# Fitting an antibody to a thioredoxin family protein

The site on this thioredoxin family protein from Bacillota poses a mixed chemical problem. Aromatic side chains that favor burial lie among charged groups and backbone atoms that need polar partners once water is displaced. The binder, an antibody Fv, has to accommodate both. All structures here are computed, and each change in binding reflects a structure prediction model's assessment of the interface, not a measurement.

Target sequence: MEELIMNNPISIVYFSGSTCGACDAIKEKILYIIKDYNEIKFLEINAIENKVLASRNDIFSLPILLLFINGKETLRFGRYFDILEFKNSINRYYNLIYK

Starting design: VH: EVQLVESGGGLVQPGGSLRLSCAASGFSLRYYDMSWVRQAPGKGLEWVSLIGISGNSTYYADSVKGRFTISRDNSKNTLYLQMNSLRAEDTAVYYCAREFEFLIEIYQGVWGQGTLVTVSS VL: DIQMTQSPSSLSASVGDRVTITCQASQDIDDYLNWYQQKPGKAPKLLIYDATGLLTGVPSRFSGSGSGTDFTFTISSLQPEDIATYYCQQDLIAPLTFGQGTKVEIK

Backbone model:
């Protein structure tokens, strides 16, 4: 997790779990949106298997998507999030960093 | 101790407005999806609204859409429901609820005790 | 919207009886179903999450089963303190709809 965040200007960390039915459907939507942004790195973390890391990042529900910009958590999206808001945020930061 | 306390209920005339507050203690509101749920006297539970963890992700039951606005102030650890154009059918006890989320070791549902809103002439 | 149909609307049983309540979703909700207990004049209390998961501190006589569209809530041996109204709720997608409720009384 830390290497990804520090070595990439835009990183997405997606916390999921084996007991989360909606996690796969949401993940597919996220991957579809970012497929055209080849500089964005994506890491999925199983929060059930990585409880200490989840707790350190204040992950109390699943799924949680963290958007890191230049090593800093900038946005956080929960299970009930607006797909258009996510798309617009990704586009804005990508353009600011990469044109 | 994890706690939610609603306030701001009362008697209001049809067409009036009211703002409900839900003060959270023992946890940080900003890490949870939050809901308002209401119960008319002698009736069942009706989900009213939800606000997501981030952005402007808000959701409303059709019965209140366009009239009610959910919001939160994370610095005050408080959830709000602005109710406009109130009608008799909005008469209910209004509960705030932390949406149930789980890590295996800390699964809890958290609800307030409710605040009564009466819409009557 | 996902509609939740709960049955029966009320029931009366003796202490020690097995009580069963059903809940049907209008579409597949996987295991995203909660069961709540509400005693008169009190806020609802979550008993079961994800169709089968029992919250800490909830007596083992309470259980849930099912997935997809058909769900069952069971009290294996009804106790006097179980007099309440019970609600199912889906939490897959907003609006997070409730069933109509089942009022449980002691004979």
């Amino acid at each position: 997790m830390e290497e990804l965040i520090m070595n990439n200007p835009i990183s997405i960390v997606y916390f999921s779990g084996s007991t989360c039915g909606a996690c796969d459907a949401i993940k597919e939507k996220i991957l579809y949106i970012i497929k055209d942004y080849n500089e964005i790195k994506f890491l999925e973390i199983n929060a059930i298997e990585n409880k200490v890391l989840a707790s350190r990042n204040d992950i109390f529900s699943l799924p949680i998507l963290l958007l890191f910009i230049n090593g800093k958590e900038t946005l956080r999206f929960g299970r009930y999030f607006d797909i258009l808001e996510f798309k617009n945020s990704i586009n804005r930061y990508y353009n600011l960093i990469y044109k | 101790e994890v706690q939610l306390v609603e306030s701001g209920g009362g008697l209001v005339q049809p067409g009036g407005s009211l703002r409900l507050s839900c003060a959270a203690s023992g946890f940080s509101l900003r890490y949870y999806d939050m809901s308002w749920v209401r119960q008319a006297p002698g009736k069942g539970l009706e989900w009213v609204s939800l606000i997501g963890i981030s952005g402007n992700s808000t959701y409303y039951a059709d019965s209140v859409k366009g009239r009610f606005t959910i919001s939160r102030d994370n610095s005050k650890n408080t959830l709000y429901l602005q109710m406009n154009s109130l009608r008799a059918e909005d008469t209910a006890v209004y509960y705030c609820a932390r949406e149930f989320e789980f890590l295996i070791e800390i699964y809890q549902g958290v609800w307030g005790q409710g605040t009564l809103v009466t819409v009557s002439s | 919207d996902i509609q939740m149909t709960q049955s029966p609307s009320s029931l009366s049983a003796s202490v020690g009886d097995r009580v069963t309540i059903t809940c049907q979703a209008s579409q597949d909700i996987d295991d995203y179903l909660n069961w709540y207990q509400q005693k008169p004049g009190k806020a609802p209390k979550l008993l079961i999450y994800d169709a089968t998961g029992l919250l800490t501190g909830v007596p083992s006589r309470f259980s849930g089963s099912g997935s997809g569209t058909d769900f069952t809530f069971t009290i294996s041996s009804l106790q006097p303190e179980d007099i309440a109204t019970y609600y199912c709720q889906q939490d897959l997608i907003a609006p997070l709809t409730f069933g109509q409720g089942t009022k449980v009384e002691i004979k």

Numbering is sequential along each chain. Antibody residues carry VH or VL; all others belong to the target.

Initially, VH Tyr31, VH Tyr32 and VH Leu103 rest against target Phe60, while VH Asp33, VH Leu50, VH Tyr59 and VL Leu96 gather around target Tyr80. Each candidate is built from the current lead and compared with it.

## 1. VH 52, VH 55 and VL 92

VH glycine 52 to serine, VH glycine 55 to proline and VL leucine 92 to tyrosine together are predicted to boost binding. VH Ser52 packs on Tyr80 and hydrogen-bonds to its backbone, where glycine only grazed it. VH Pro55 gains a contact with Phe77, and neighboring VH Ser54 now bonds to the Gly78 and Tyr80 backbone, though VH Asp33 leaves Tyr80. VL 92 stays peripheral. Replacing flexible glycines plausibly steadies CDR-H2, but no single replacement can take the credit. This becomes the current lead.

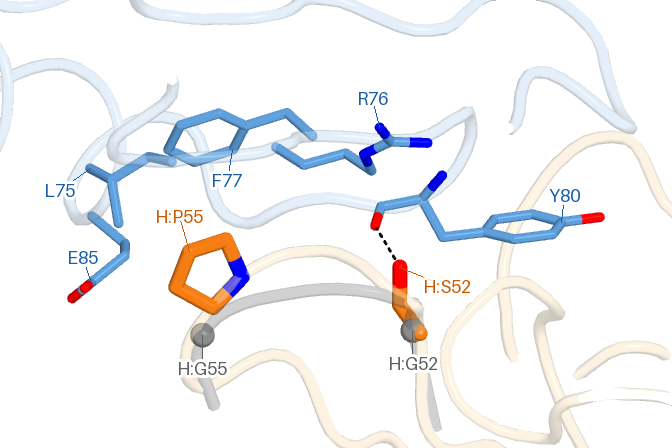
VH glycine 52 to serine and glycine 55 to proline near Phe77 and Tyr80, with old side chains gray, new ones orange and target residues blue. These views use one predicted model apiece and draw its polar contacts as dashes; a bond that most other predictions lack is treated as absent in the text.

## 2. VH 31, VH 32 and VH 59

With VH tyrosine 31 to glutamate, tyrosine 32 to threonine and tyrosine 59 to threonine, predicted affinity decreases sharply. The first two rings lay on Phe60 and the third on Tyr80. No reliable pose emerges, so I can only infer that stripping both aromatic patches, while putting an acid near Asp58, costs too much.

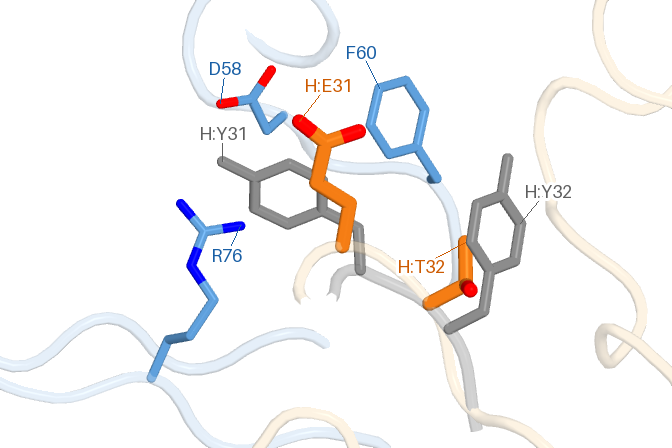
VH tyrosine 31 to glutamate and tyrosine 32 to threonine beside Asp58, Phe60 and Arg76.

## 3. VH 50, VH 54 and VH 57

The candidate carrying VH leucine 50 to tyrosine, serine 54 to arginine and serine 57 to phenylalanine ranks far lower. VH Leu50 packed on Tyr80, VH Ser54 nestled against Phe77 and Phe81, and VH Ser57 was marginal. Every replacement adds bulk, so crowding is plausible, but the model cannot place this complex with confidence.

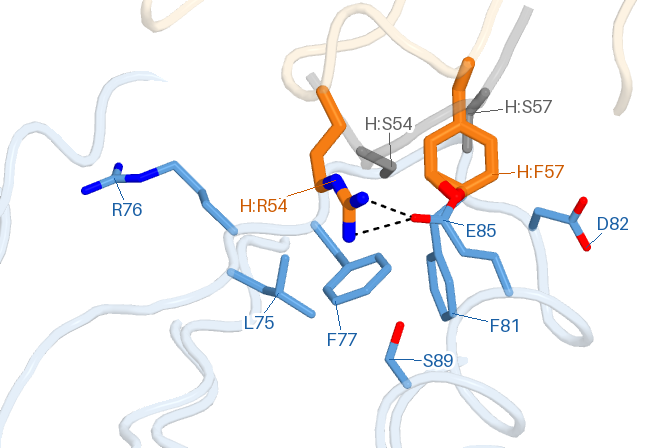
VH serine 54 to arginine and serine 57 to phenylalanine near Phe77, Phe81 and Glu85.

## 4. VH 59, VH 103 and VH 104

VH tyrosine 59 to phenylalanine, leucine 103 to proline and isoleucine 104 to aspartate are expected to hurt. VH Phe59 still packs on Tyr80 but lacks the hydroxyl to bond with the Phe81 backbone. VH 103 remains marginal, while VH Asp104 gains a salt bridge to Lys51. That outlying charge pair apparently cannot offset the lost bond or a proline's constraint on CDR-H3.

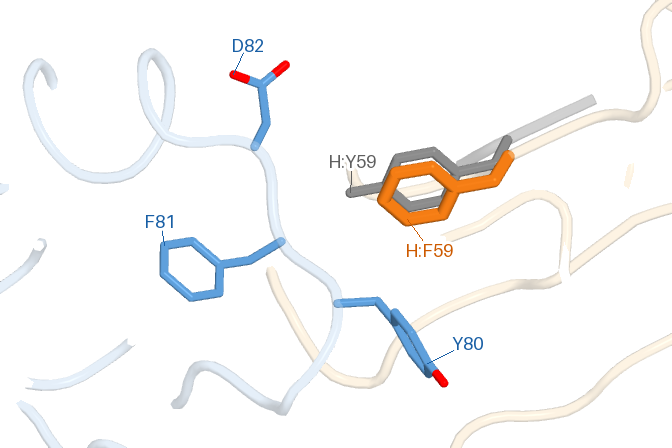
VH tyrosine 59 to phenylalanine beside Tyr80, Phe81 and Asp82.

## 5. VH 50, VH 54 and VH 102

After VH leucine 50 to valine, serine 54 to methionine and phenylalanine 102 to histidine, the modelled interface deteriorates severely, leaving no trustworthy pose. Valine may fall short of Tyr80, and methionine has no hydroxyl to offer the target backbone. VH Phe102 has no stable contact in this lead, so its part is unclear.

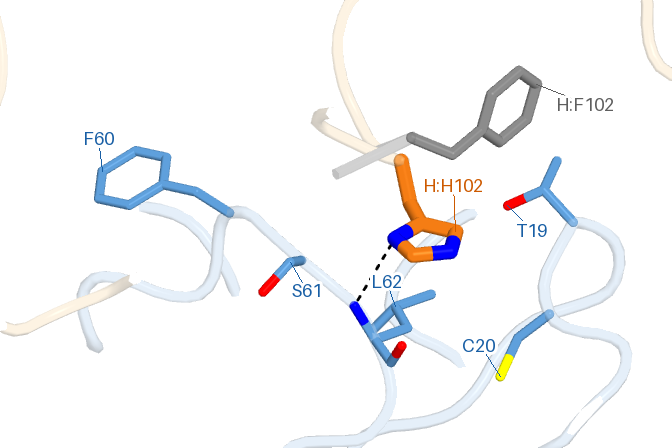
VH phenylalanine 102 to histidine near Thr19, Cys20 and Phe60.

## 6. VH 31

VH tyrosine 31 to glutamine leaves predicted affinity essentially unchanged. Glutamine keeps the packing on Asp58 and Phe60 but gives up the hydrogen bond to Asp58 and the contact with Arg76. Neither those interactions nor the ring seems essential. The lead retains tyrosine.

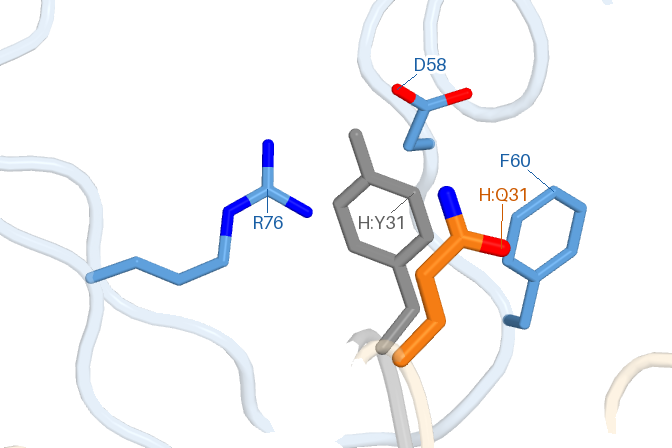
VH tyrosine 31 to glutamine beside Asp58, Phe60 and Arg76.

## 7. VH 100, VL 93 and VL 94

Combining VH phenylalanine 100 to threonine, VL isoleucine 93 to glutamate and VL alanine 94 to proline, the next candidate ranks higher. None of the old residues held a steady contact. Now VL Pro94 packs on Tyr80, VL Glu93 brushes it, and VH Thr100 stays clear of the target. Proline sits well against aromatic rings, making it a likely, though unproven, contributor. All three enter the current lead.

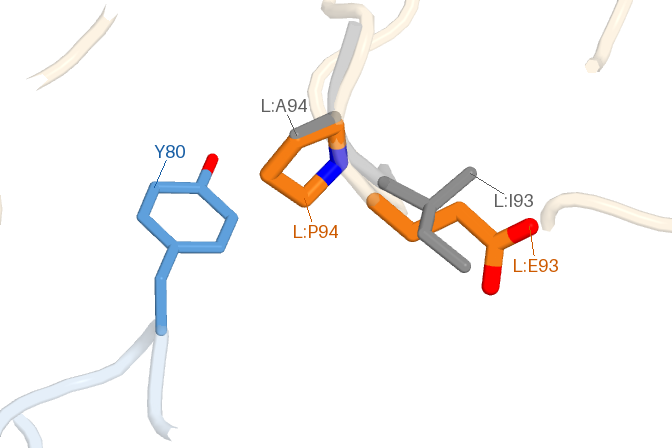
VL alanine 94 to proline and isoleucine 93 to glutamate beside Tyr80.

## 8. VH 31, VH 54 and VL 96

VH tyrosine 31 to isoleucine, VH serine 54 to tryptophan and VL leucine 96 to tyrosine are predicted to diminish binding greatly. There is no dependable pose to inspect. Since VH 31 tolerates glutamine, I suspect the large rings introduced where serine met the target backbone and leucine met Tyr80.

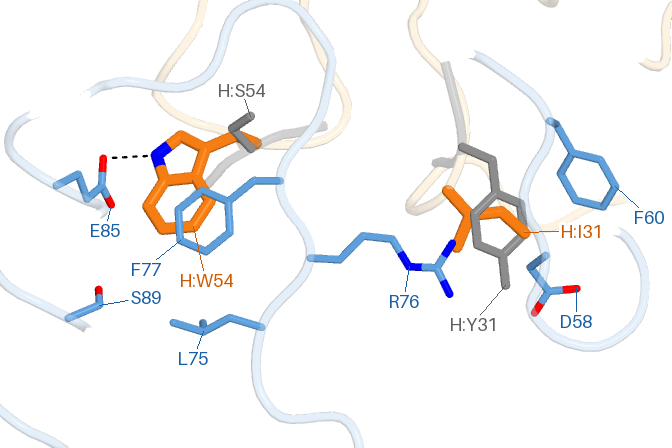
VH serine 54 to tryptophan and tyrosine 31 to isoleucine, with Asp58, Phe60, Phe77 and Glu85.

## 9. VH 55, VH 56 and VH 101

Predicted affinity decreases with VH proline 55 to serine, asparagine 56 to glycine and glutamate 101 to aspartate. VH 55 loses its packing on Phe77, VH 56 its hydrogen bond to Glu85, and VH 101 its faint touch on Phe60. Serine followed by glycine probably also loosens CDR-H2.

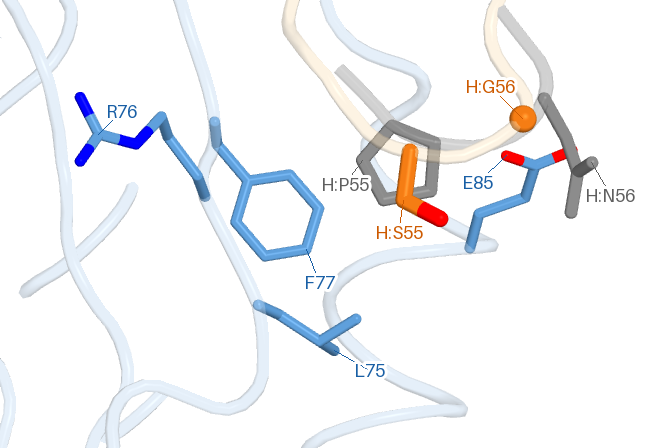
VH proline 55 to serine and asparagine 56 to glycine near Phe77 and Glu85.

## 10. VH 54, VH 56 and VH 103

VH serine 54 to threonine, asparagine 56 to leucine and leucine 103 to histidine are expected to hurt badly. Threonine keeps the bond to Gly78 but loses the one to Tyr80, leucine cannot hydrogen-bond to Glu85, and VH Pro55 slips off Phe77. VH His103 adds a bond to the Phe60 backbone without rescuing the candidate. Even an extra methyl at VH 54 may disturb the loop's seating.

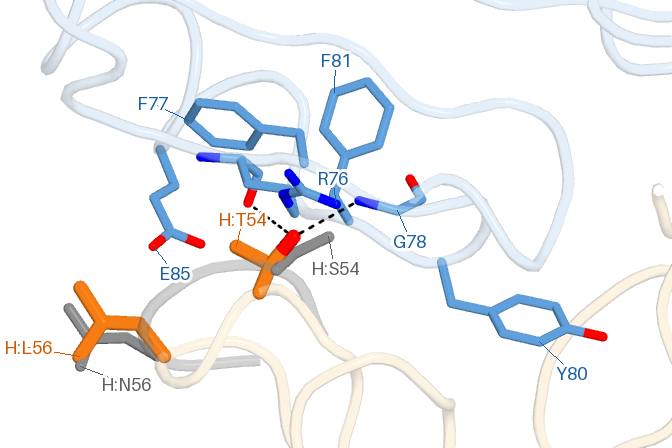
VH serine 54 to threonine and asparagine 56 to leucine near Gly78, Tyr80 and Glu85.

## 11. VH 55

With VH proline 55 to aspartate alone, the modelled interface deteriorates. A ring packed on Phe77 gives way to a carboxylate close to Glu85. The effect spreads: VH Ser52 stops packing on Tyr80, and VH Asn56 and VH Tyr59 lose their bonds to Glu85 and Phe81. Repulsion and the loss of proline's rigidity could both contribute.

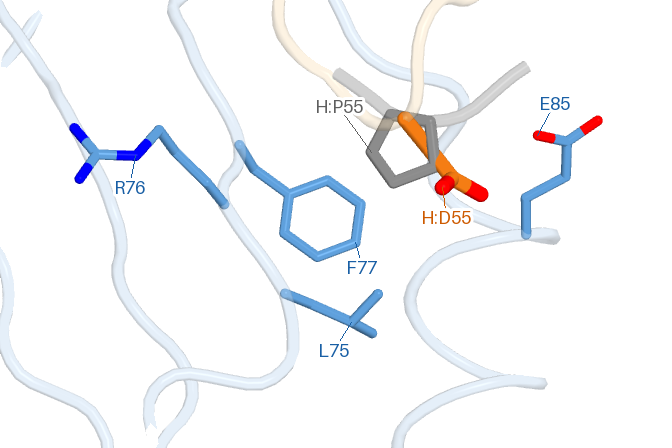
VH proline 55 to aspartate near Phe77 and Glu85.

## 12. VL 32

VL tyrosine 32 to aspartate is predicted to boost binding. Tyrosine packed on Gly21 and Ala22 and hydrogen-bonded to their backbone; aspartate trades all that for a salt bridge to Arg79. Here the credit belongs to one replacement, and pairing the arginine's charge appears more valuable than covering those small residues. This is now the current lead.

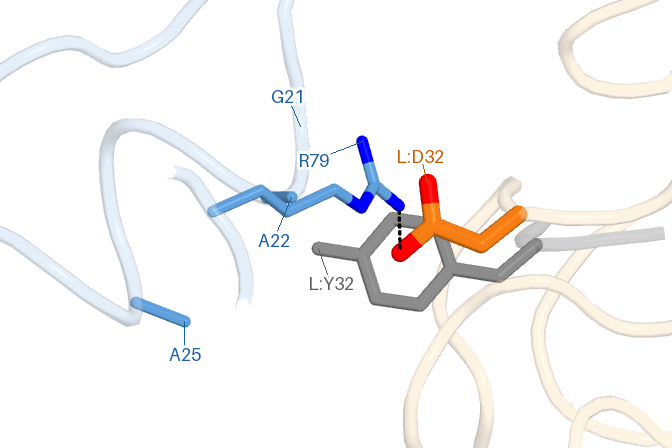
VL tyrosine 32 to aspartate with Gly21, Ala22 and Arg79.

## 13. VH 53, VH 54 and VL 96

A candidate with VH isoleucine 53 to alanine, VH serine 54 to aspartate and VL leucine 96 to isoleucine ranks much lower. Alanine abandons isoleucine's broad packing on Ile64, Arg76, Phe77 and Gly78. VH Asp54 touches Arg76 but loses serine's backbone bonds, and VL Ile96 only skims Tyr80. VH Ser52 and VH Pro55 also disengage, suggesting that CDR-H2 seats as a unit.

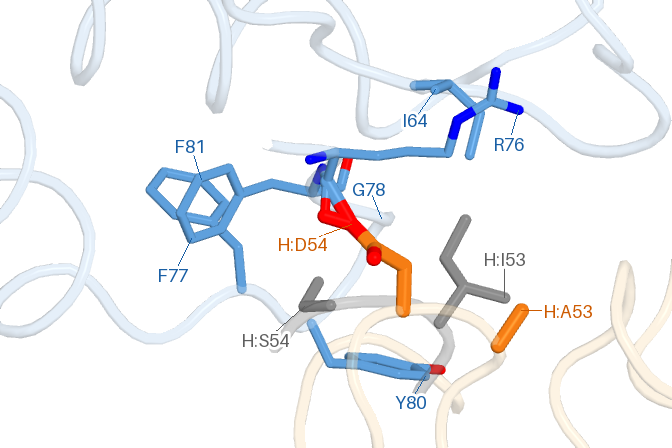
VH isoleucine 53 to alanine and serine 54 to aspartate near Ile64, Arg76, Phe77 and Tyr80.

## 14. VH 32, VH 33 and VH 56

VH tyrosine 32 to phenylalanine, aspartate 33 to glutamate and asparagine 56 to serine are expected to hurt. Locally, little looks amiss: VH Phe32 keeps Phe60, VH Glu33 reaches Gly78 as well as Tyr80, and VH Ser56 bonds to Glu85. But VH Ser54 swaps its bonds to the Gly78 and Tyr80 backbone for one to Glu85, which may explain the decline.

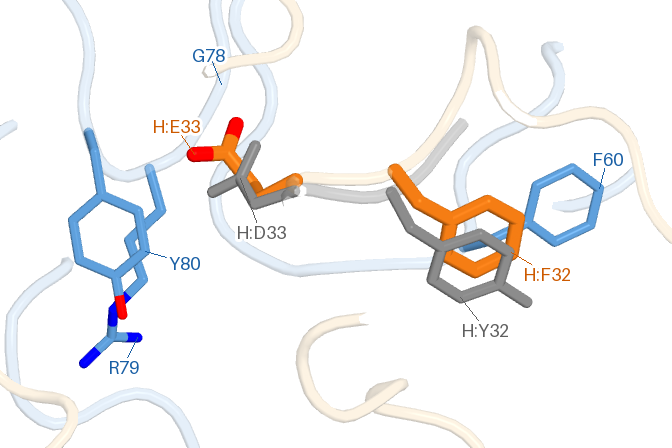
VH aspartate 33 to glutamate and tyrosine 32 to phenylalanine beside Phe60, Gly78 and Tyr80.

## 15. VL 32, VL 92 and VL 96

Predicted affinity decreases steeply with VL aspartate 32 to lysine, tyrosine 92 to glycine and leucine 96 to tyrosine. Lysine forfeits the salt bridge and shares Arg79's charge. VL Gly92 and VL Tyr96 both gain hydrogen bonds to Tyr80, yet VH Ser52 loses its packing there and VH Tyr59 its bond to Phe81. The new bonds seem to come with a poorer overall fit.

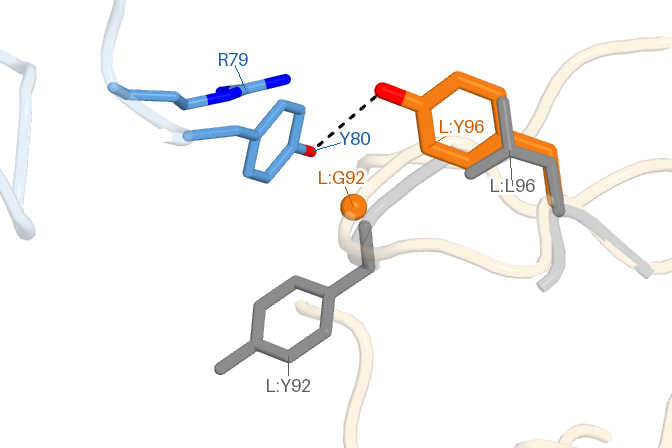
VL leucine 96 to tyrosine and tyrosine 92 to glycine near Arg79 and Tyr80, with the old binder laid onto the new pose.

## 16. VH 54, VH 102 and VL 30

The modelled interface deteriorates with VH serine 54 to aspartate, VH phenylalanine 102 to tyrosine and VL aspartate 30 to asparagine. In this lead VH Phe102 lies against Ala47, Ile48 and Ile59 through Leu62, and tyrosine preserves those contacts. VL 30 remains marginal. Suspicion falls on VH Asp54, which again loses the backbone bonds as VH Ser52 and VH Pro55 let go.

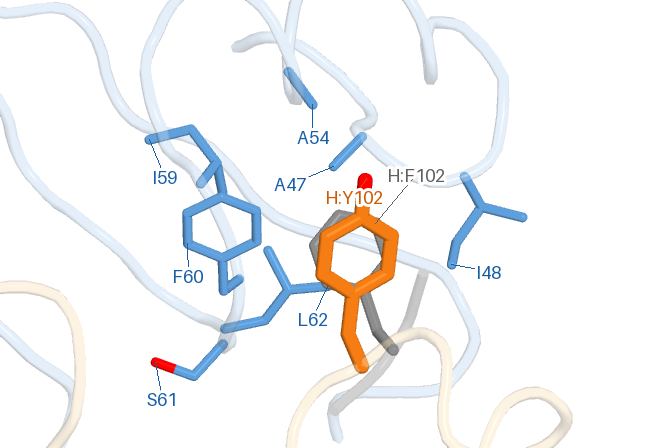
VH phenylalanine 102 to tyrosine among Ala47, Ile48, Ile59, Phe60 and Leu62.

## 17. VH 52, VH 55 and VL 32

VH serine 52 to glycine, VH proline 55 to glycine and VL aspartate 32 to tyrosine, all returns to starting residues, are predicted to diminish binding substantially. The glycines make no lasting contact, VH Ser54 loses its backbone bonds, and VL Tyr32 leaves Arg79 for Gly21 and Ala22. This supports the idea that its neighbors hold VH Ser54 in position.

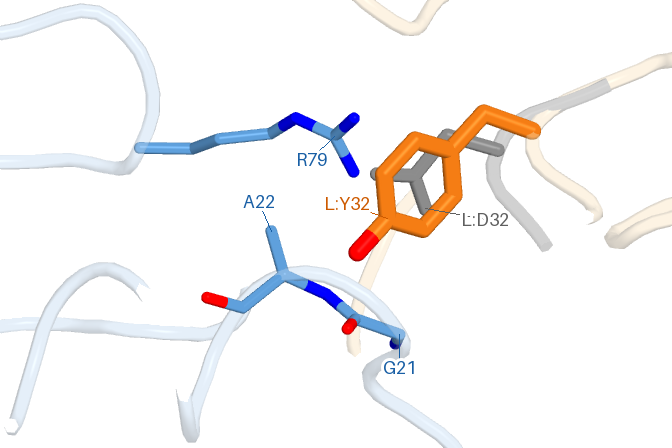
VL aspartate 32 to tyrosine beside Gly21, Ala22 and Arg79.

## 18. VH 103

With VH leucine 103 to threonine, the candidate ranks about level. Threonine gives up the packing on Phe60 and just reaches Ile48, while VL Asp50 gains a bond to the Gly21 backbone. The leucine contact appears dispensable, and the lead stands.

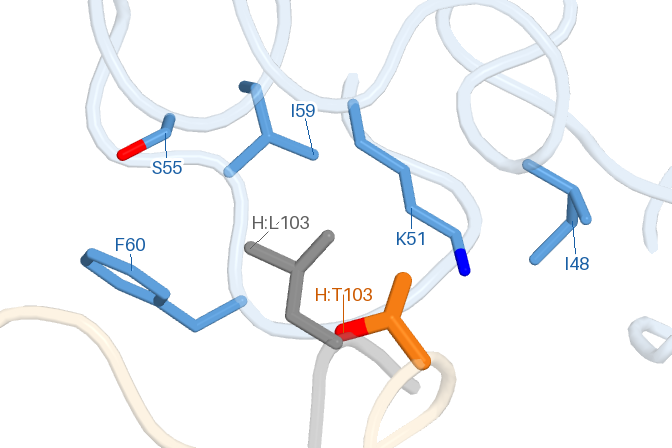
VH leucine 103 to threonine near Ile48, Ile59 and Phe60.

## What the target wants

Candidate 12 is the best overall, ranking far above the start with a confidently predicted interface. It carries VH Ser52, VH Pro55, VH Thr100, VL Asp32, VL Tyr92, VL Glu93 and VL Pro94.

Final design: VH: EVQLVESGGGLVQPGGSLRLSCAASGFSLRYYDMSWVRQAPGKGLEWVSLISISPNSTYYADSVKGRFTISRDNSKNTLYLQMNSLRAEDTAVYYCARETEFLIEIYQGVWGQGTLVTVSS VL: DIQMTQSPSSLSASVGDRVTITCQASQDIDDDLNWYQQKPGKAPKLLIYDATGLLTGVPSRFSGSGSGTDFTFTISSLQPEDIATYYCQQDYEPPLTFGQGTKVEIK

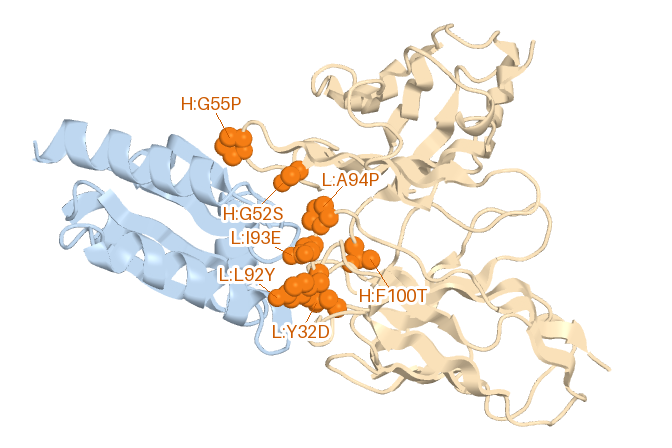
The final complex, with the target pale blue, the binder pale orange and side chains that differ from the start as orange spheres.

The predictions favor a close fit along target Arg76 to Phe81. In CDR-H2, that means small hydroxyl side chains at VH 52 and VH 54 for the target backbone, a branched hydrophobe at VH 53 and proline at VH 55 against Phe77. Target Tyr80 is well enclosed by VH Leu50, VH Tyr59, VL Pro94 and VL Leu96, while Arg79 calls for an acid at VL 32, alongside VL Asp91. Around target Phe60, the favored designs keep aromatics at VH 32 and VH 102, whereas VH 31 and VH 103 each accept a neutral polar substitute.

The predictions argue against an acid at VH 55, glycines at VH 52 and VH 55, lysine at VL 32 and extra bulk around Tyr80. Every candidate replacing VH Ser54 ranks lower, though none changes it alone. Only the preferences at VH 55 and VL 32 are backed by single replacements; the others rest on contacts and combined changes.